Biochemist: The target is a YtkA-like domain-containing protein: MNGQVRWFMPFIILTLLIVGCSEQKQSQSGEMPEMIRVKLMVPDKVSIKKNVALQIQLTQGGQPVNDADHVQFQIWNEQDEPEAPSLEQGMMSSEELEAKGAITAKSAGEGLYEASYTFEQSGVYIVQVHVTAGAMHTMPRTKVTVEE

The starting minibinder is: QIILEKKKGDYKYYVFKLKNNNFKFQVRDEKDNAHFEYRFKAKDDKKAIKKGEKLIEAFLEVYQ

Folding the sequences together gives this model.
Amino acid sequence: MNGQVRWFMPFIILTLLIVGCSEQKQSQSGEMPEMIRVKLMVPDKVSIKKNVALQIQLTQGGQPVNDADHVQFQIWNEQDEPEAPSLEQGMMSSEELEAKGAITAKSAGEGLYEASYTFEQSGVYIVQVHVTAGAMHTMPRTKVTVEE
Amino acid sequence: QIILEKKKGDYKYYVFKLKNNNFKFQVRDEKDNAHFEYRFKAKDDKKAIKKGEKLIEAFLEVYQ
């Protein structure tokens, strides 16, 4: 009588393939950059000698931007409009802005940047924010009416 | 060196040629106040100009 068949059950070791997260957020240089969106949140009317919050919200591709290189407010009376930079020179550096009295904003999270300012005289002022983030520099401005 | 200088809407826009195939896109208002600047690389002047024409459209969609 035939002796009999041994049953072999091979163990199949389940190999955990860690699907490496290849979805790293890579620095990409697609043909067009995502534009930084700046929402100026500055009151259009204020009183003299009152502390005012100067705020912006930064987004890019619908996401908050918390790591802008510089966010600085430049403020002047509209009667004292500064000379436009020459085409060759372009934007002032962060250091040049600070030397001219620009106010550095702090990151408050969620793409919010804020500074405090007090207007000492009535009039119409220009408030221009200078946002530097990588190769992109944007400088939106608004008017503030300062009343006695 | 300016290789593109045009108007669109209330803005003037420029492409400047820099060294080593670097370029600078700039937007100014009618009073020459600067509003936007972006540095980029391109293969040649034609490609840089084409990118400048796309960049002004992107600027206007975001900032106007």

Structural biologist: All structures and binding effects here are computed predictions, not measurements.

Biochemist: What does the first round, p.Asn33Leu/p.Phe36Tyr, do to the binder?

Structural biologist: It is predicted to bind far more weakly. Loop residue 33 shifts from the target's Arg141 to Ala84. On strand 4, Phe36 rests against target Met35, Met136 and Thr138, whereas tyrosine loses Met136. Its hydroxyl may suit this greasy patch poorly, though either change could be responsible.

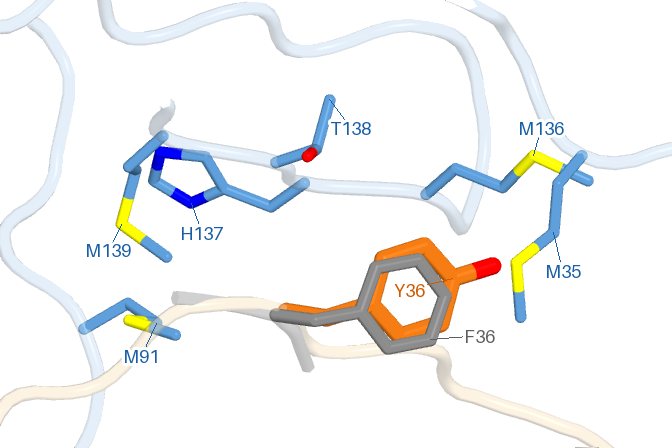
Binder p.Phe36Tyr near target Met35, Met136 and Thr138, with the old side chain gray, the new orange and target residues blue. Each close-up shows one of several predicted models, with close polar atoms joined by dashes; the description keeps to bonds found in a majority of the models.

Biochemist: And p.Phe16Met/p.Asp32Arg?

Structural biologist: Predicted binding is similar, so the baseline stays. Methionine on strand 2 covers target Leu87 as phenylalanine does, and loop residue 32 only grazes target Ala84 with either charge.

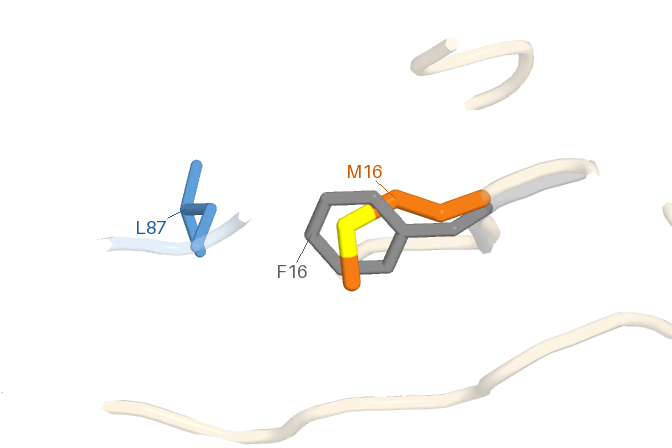
Binder p.Phe16Met beside target Leu87.

Biochemist: What about p.His35Arg/p.Lys51Phe?

Structural biologist: That design is predicted to bind more tightly and becomes the baseline. On strand 4, Arg35 keeps the backbone pairing with target Met139 and leans on Arg141 despite their like charges. In the helix, Phe51 trades a hydrogen bond to target Glu31's backbone for packing along Ser29 through Met32. Either added surface could explain the gain.

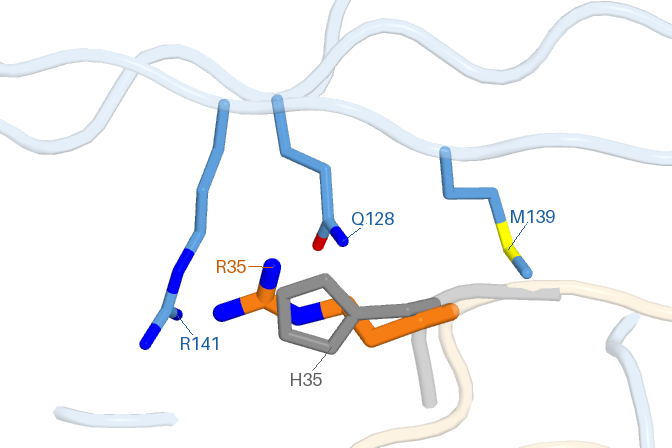
Binder p.His35Arg with target Gln128, Met139 and Arg141.

Biochemist: How does p.Ala34Leu/p.Tyr63Thr compare?

Structural biologist: It is predicted to be tolerated, without benefit. Loop Leu34 settles against target Gly90, Met91 and Met139, while helix residue 63 releases target Met35, Ile36 and Thr138. The effects may cancel, or both may be small.

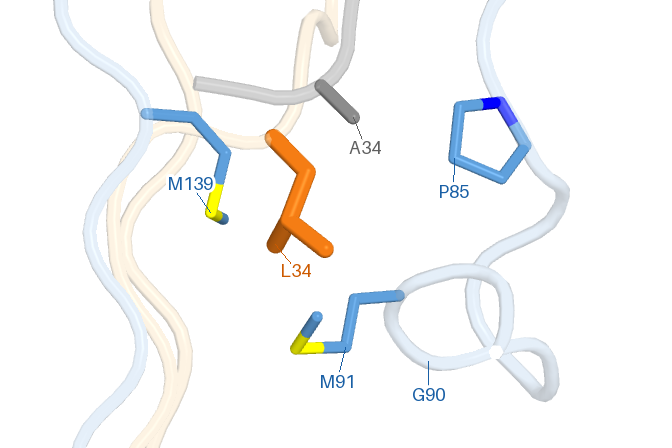
Binder p.Ala34Leu near target Gly90, Met91 and Met139.

Biochemist: And p.Lys24Arg/p.Glu37Lys?

Structural biologist: By the model, binding is about equally likely. Arg24 on strand 3 adds hydrogen bonds to the target backbone at Leu87 and Glu88. On strand 4, Lys37 retains contact with target Met91 and backbone pairing with His137, suggesting the negative charge is dispensable.

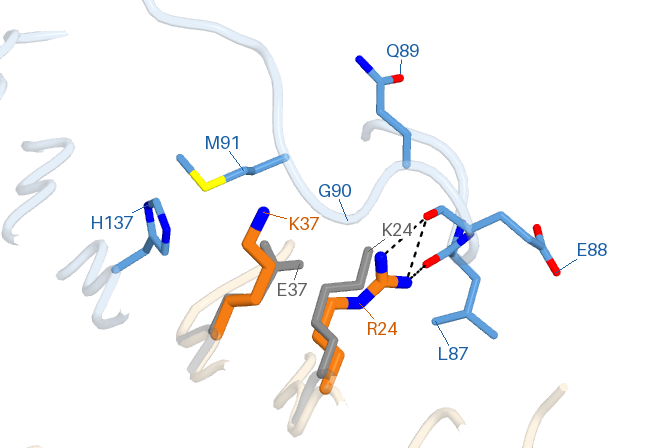
Binder p.Lys24Arg/p.Glu37Lys with target Leu87, Glu88, Met91 and His137.

Biochemist: What happens with p.Glu37Arg/p.Lys47Arg?

Structural biologist: Predicted binding holds level. The binder's Arg37 adds packing and a hydrogen bond with target His137, to no evident advantage. Helix residue 47 makes no lasting contact either way.

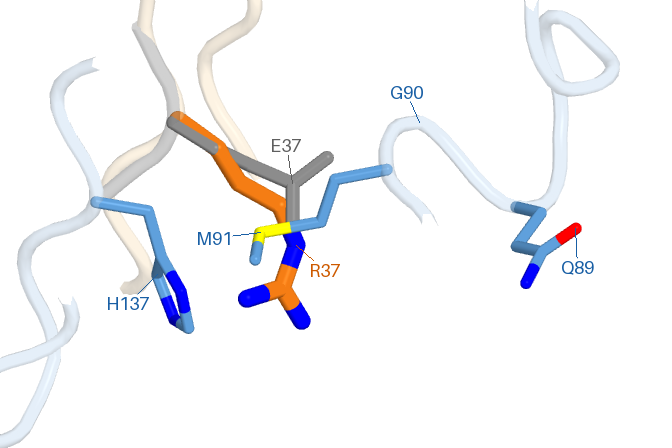
Binder p.Glu37Arg near target Met91 and His137.

Biochemist: And p.Phe36Ile/p.Lys47Gln?

Structural biologist: The pair is predicted to destabilize the complex greatly. Ile36 still touches target Met35, Met136 and Thr138, but the binder's Asn33 and Arg35 lose target Glu81 and Arg141, respectively. Since residue 47 stays off the interface, I suspect branched isoleucine cannot reproduce the flat ring's fit.

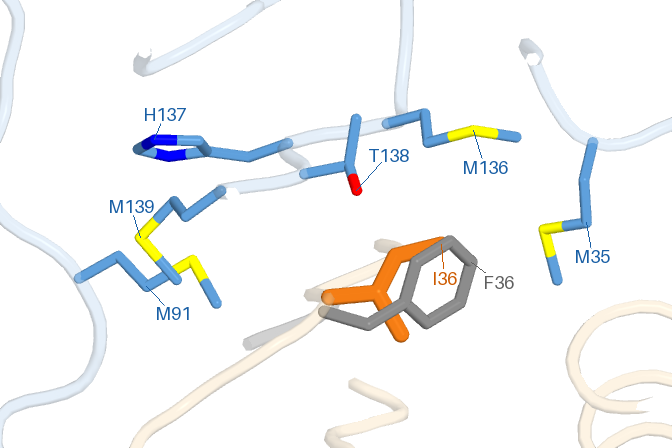
Binder p.Phe36Ile among target Met35, Met136 and Thr138.

Biochemist: How does p.Tyr38Val/p.Phe51His fare?

Structural biologist: It is a poorer predicted binder. Val38 on strand 4 keeps target Ala135 and Met136, but both it and the binder's Leu55 lose target Pro33. His51 merely brushes target Gly30 and Met32. Thinner packing along this stretch is a plausible cause.

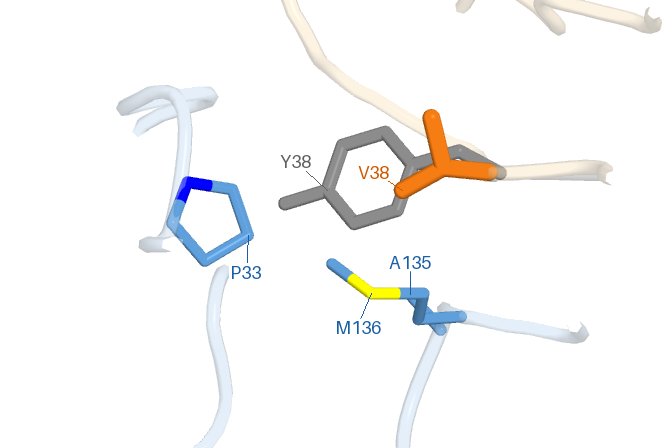
Binder p.Tyr38Val with target Pro33, Ala135 and Met136.

Biochemist: What of p.Phe51Asn/p.Leu55Asn?

Structural biologist: It is less likely to bind, by the model. Both asparagines touch only target Met32, giving up Ser29 through Glu31 and Pro33, and the binder's Lys54 loses Met32. Two small polar groups on the helix probably cover this surface less well.

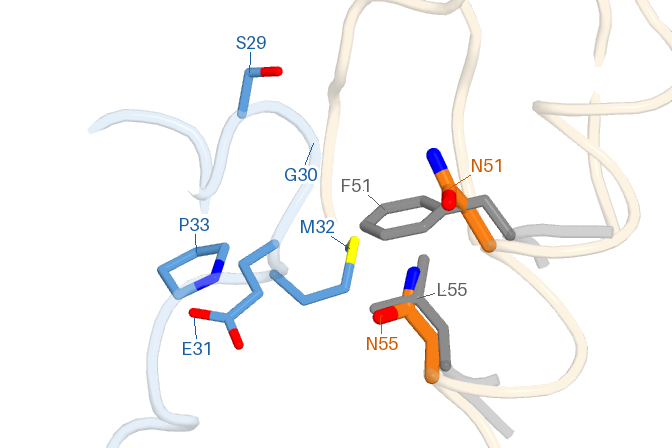
Binder p.Phe51Asn/p.Leu55Asn along target Ser29 through Pro33.

Biochemist: And p.Arg28Lys/p.Asp32Pro?

Structural biologist: Predicted affinity hardly moves. Lys28 on strand 3 stays against target Leu87 but drops arginine's hydrogen bonds to the Pro85 and Ser86 backbone. The binder's Pro32 gains packing with target Glu81 and Ala84, perhaps compensating.

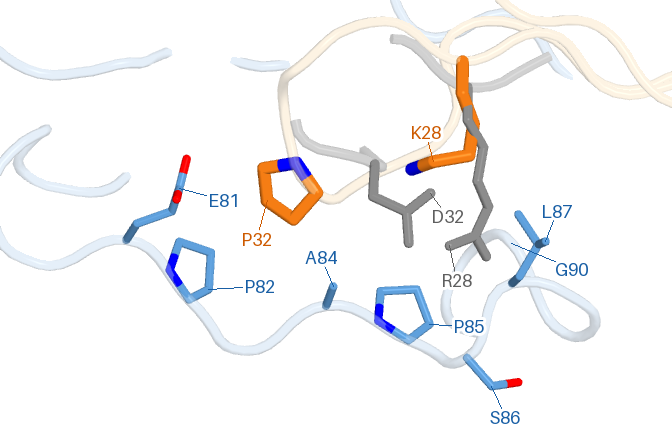
Binder p.Arg28Lys/p.Asp32Pro near target Glu81 and Ala84 through Leu87.

Biochemist: What does p.Asn33Arg/p.Glu37Ile do?

Structural biologist: It is predicted to stabilize the complex, and both changes join the baseline. Where Asn33 hydrogen bonds to target Glu81, arginine forms a salt bridge, also reaching Trp76, Ala84 and the Pro82 backbone. Ile37 keeps its strand pairing and extends its packing from target Met91 to Gly90, His137 and Met139. Charge pairing and nonpolar burial may both contribute.

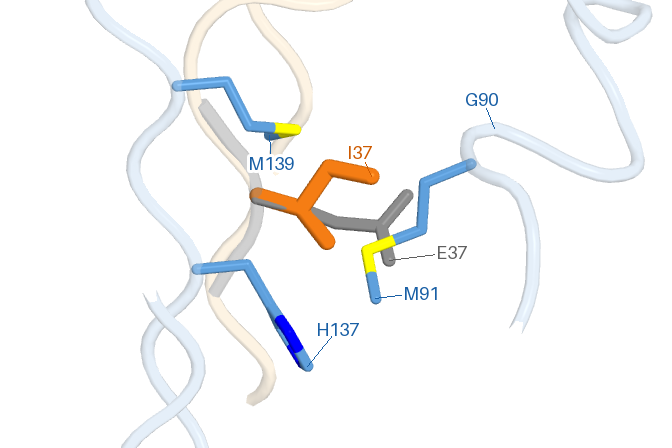
Binder p.Glu37Ile among target Gly90, Met91, His137 and Met139.

Biochemist: Then p.Lys31Asn/p.Ile37Leu?

Structural biologist: It is a comparable predicted binder. Loop residue 31 loses its salt bridge to target Glu81, which seems expendable. Leu37 preserves isoleucine's contacts except target Gly90.

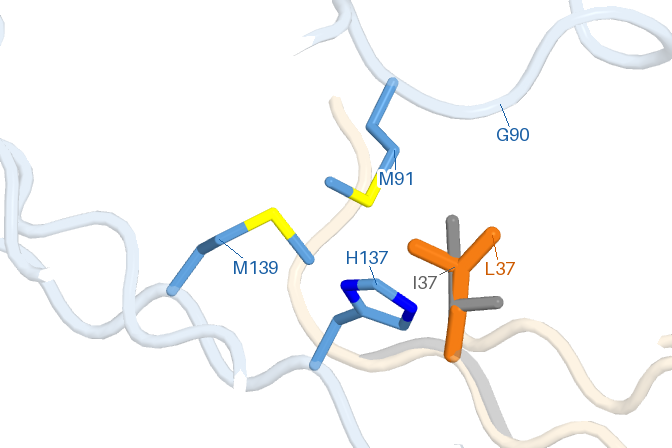
Binder p.Ile37Leu with target Gly90, Met91, His137 and Met139.

Biochemist: And p.Phe51Lys/p.Tyr63Gln?

Structural biologist: The pair is predicted to be tolerated. Lys51 exchanges packing on target Glu31 and Met32 for a hydrogen bond to Glu31's backbone. Gln63 disengages, while the binder's Glu61 gains a salt bridge to target Arg37. Phe51 therefore looks inessential in this setting.

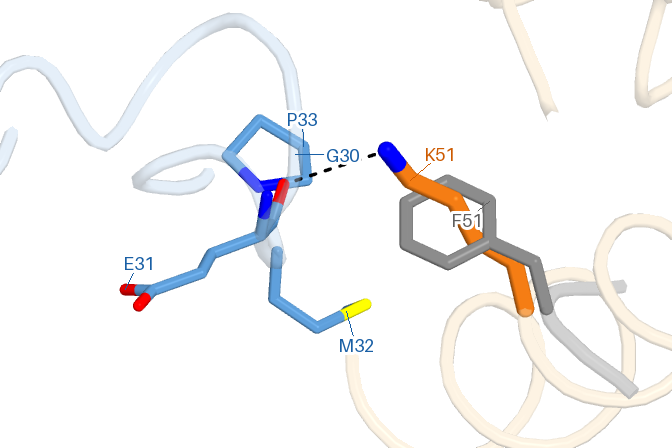
Binder p.Phe51Lys beside target Glu31 and Met32.

Biochemist: What about p.Arg35Lys/p.Phe36Tyr?

Structural biologist: That is predicted to be severely damaging. Lys35 keeps its backbone pairing but leaves target Arg141, and Tyr36 loses target Thr138. The binder's Arg33 also parts from target Trp76 and Glu81. Replacing Phe36 again accompanies a large setback, though lysine may share the blame.

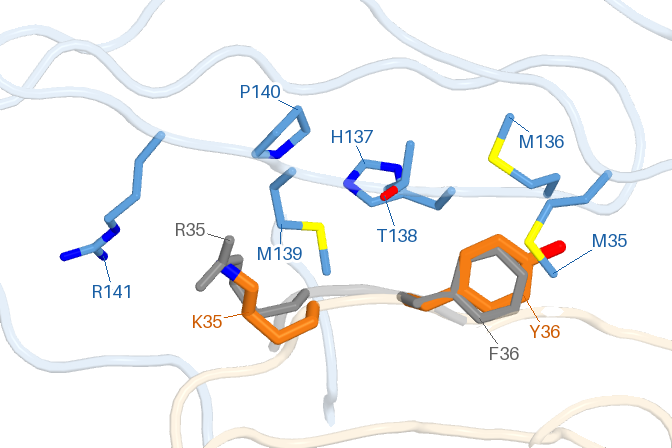
Binder p.Arg35Lys/p.Phe36Tyr near target Met35, Thr138, Met139 and Arg141.

Biochemist: And p.Arg28Ile/p.Tyr63Met?

Structural biologist: Modelled binding stays much the same. Ile28 still covers target Leu87 without the hydrogen bond to Pro85, and Met63 loses tyrosine's contacts. The binder's Arg39 gains a hydrogen bond to target His137, possibly offsetting these losses.

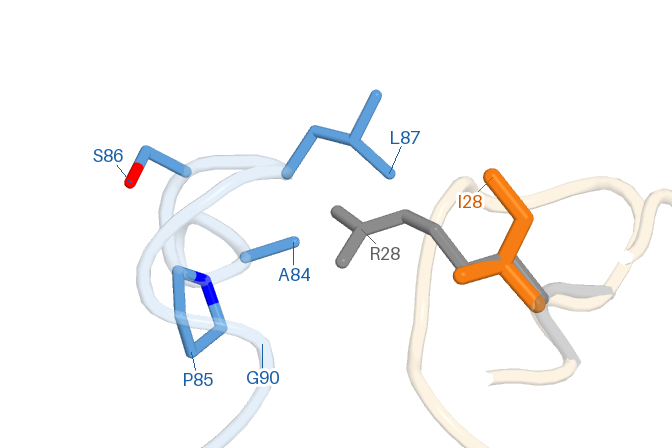
Binder p.Arg28Ile beside target Pro85 and Leu87.

Biochemist: How about p.Tyr14Met/p.Glu30Ile?

Structural biologist: The predicted effect is neutral. Met14 on strand 2 takes over tyrosine's packing on target Leu87, so a ring appears unnecessary. Loop residue 30 gives up its salt bridge to target Arg141 at no apparent net cost.

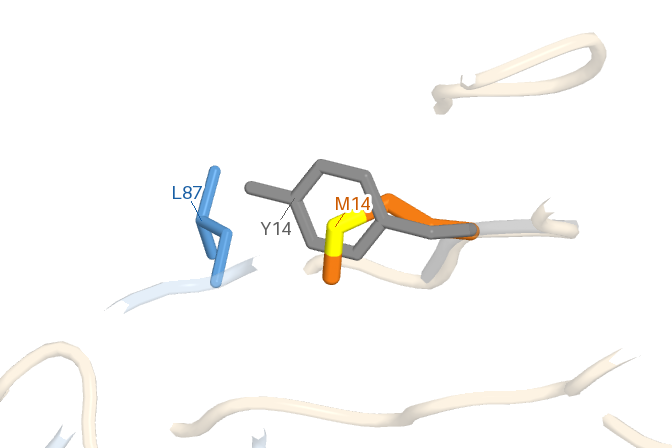
Binder p.Tyr14Met beside target Leu87.

Biochemist: And p.Gln26Ala/p.Tyr63Gln?

Structural biologist: It is predicted to bind about as tightly as the baseline. On strand 3, Ala26 loses the hydrogen bond to target Leu87's backbone. Gln63 again lets go as the binder's Glu61 pairs with target Arg37, which may compensate.

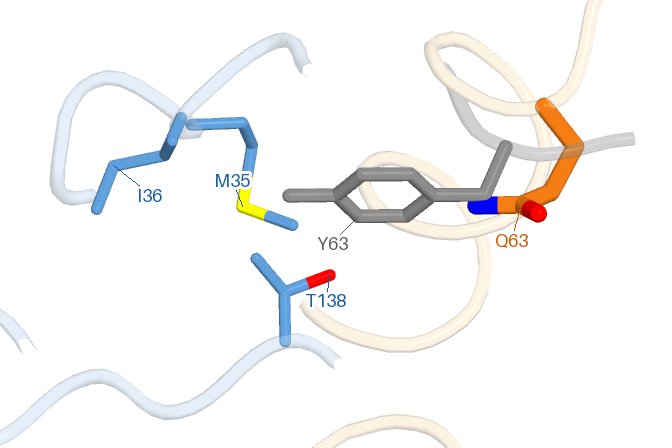
Binder p.Tyr63Gln near target Met35, Ile36 and Thr138.

Biochemist: Which design comes out best overall?

Structural biologist: The one carrying p.Asn33Arg/p.His35Arg/p.Glu37Ile/p.Lys51Phe, a far better predicted binder than the start, with a confidently modelled interface: QIILEKKKGDYKYYVFKLKNNNFKFQVRDEKDRARFIYRFKAKDDKKAIKFGEKLIEAFLEVYQ

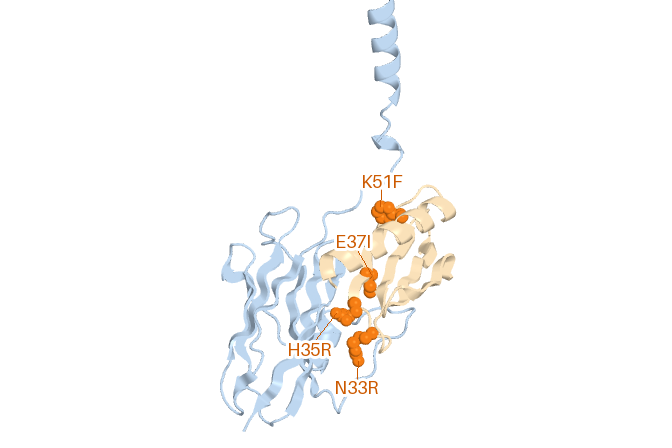
The final complex, with the target pale blue, the binder pale orange and side chains that differ from the start as orange spheres.

Biochemist: So what does this target want?

Structural biologist: The predictions favor a strand whose residues 35, 37 and 39 pair with the backbone of target Met139, His137 and Ala135. They favor phenylalanine at binder position 36, and isoleucine or leucine at 37 together with Arg33 reaching target Glu81. Arg35 and Phe51 help as a pair, while Tyr38 and Leu55 appear to supply useful bulk over target Pro33.

Binder positions 14, 16 and 28 accept other side chains that still cover target Leu87, Tyr63 is replaceable, and extra peripheral hydrogen bonds bring little. The predictions argue against tyrosine or isoleucine at 36 and against thinning the packing around target Met32 and Pro33, though each warning rests on paired changes.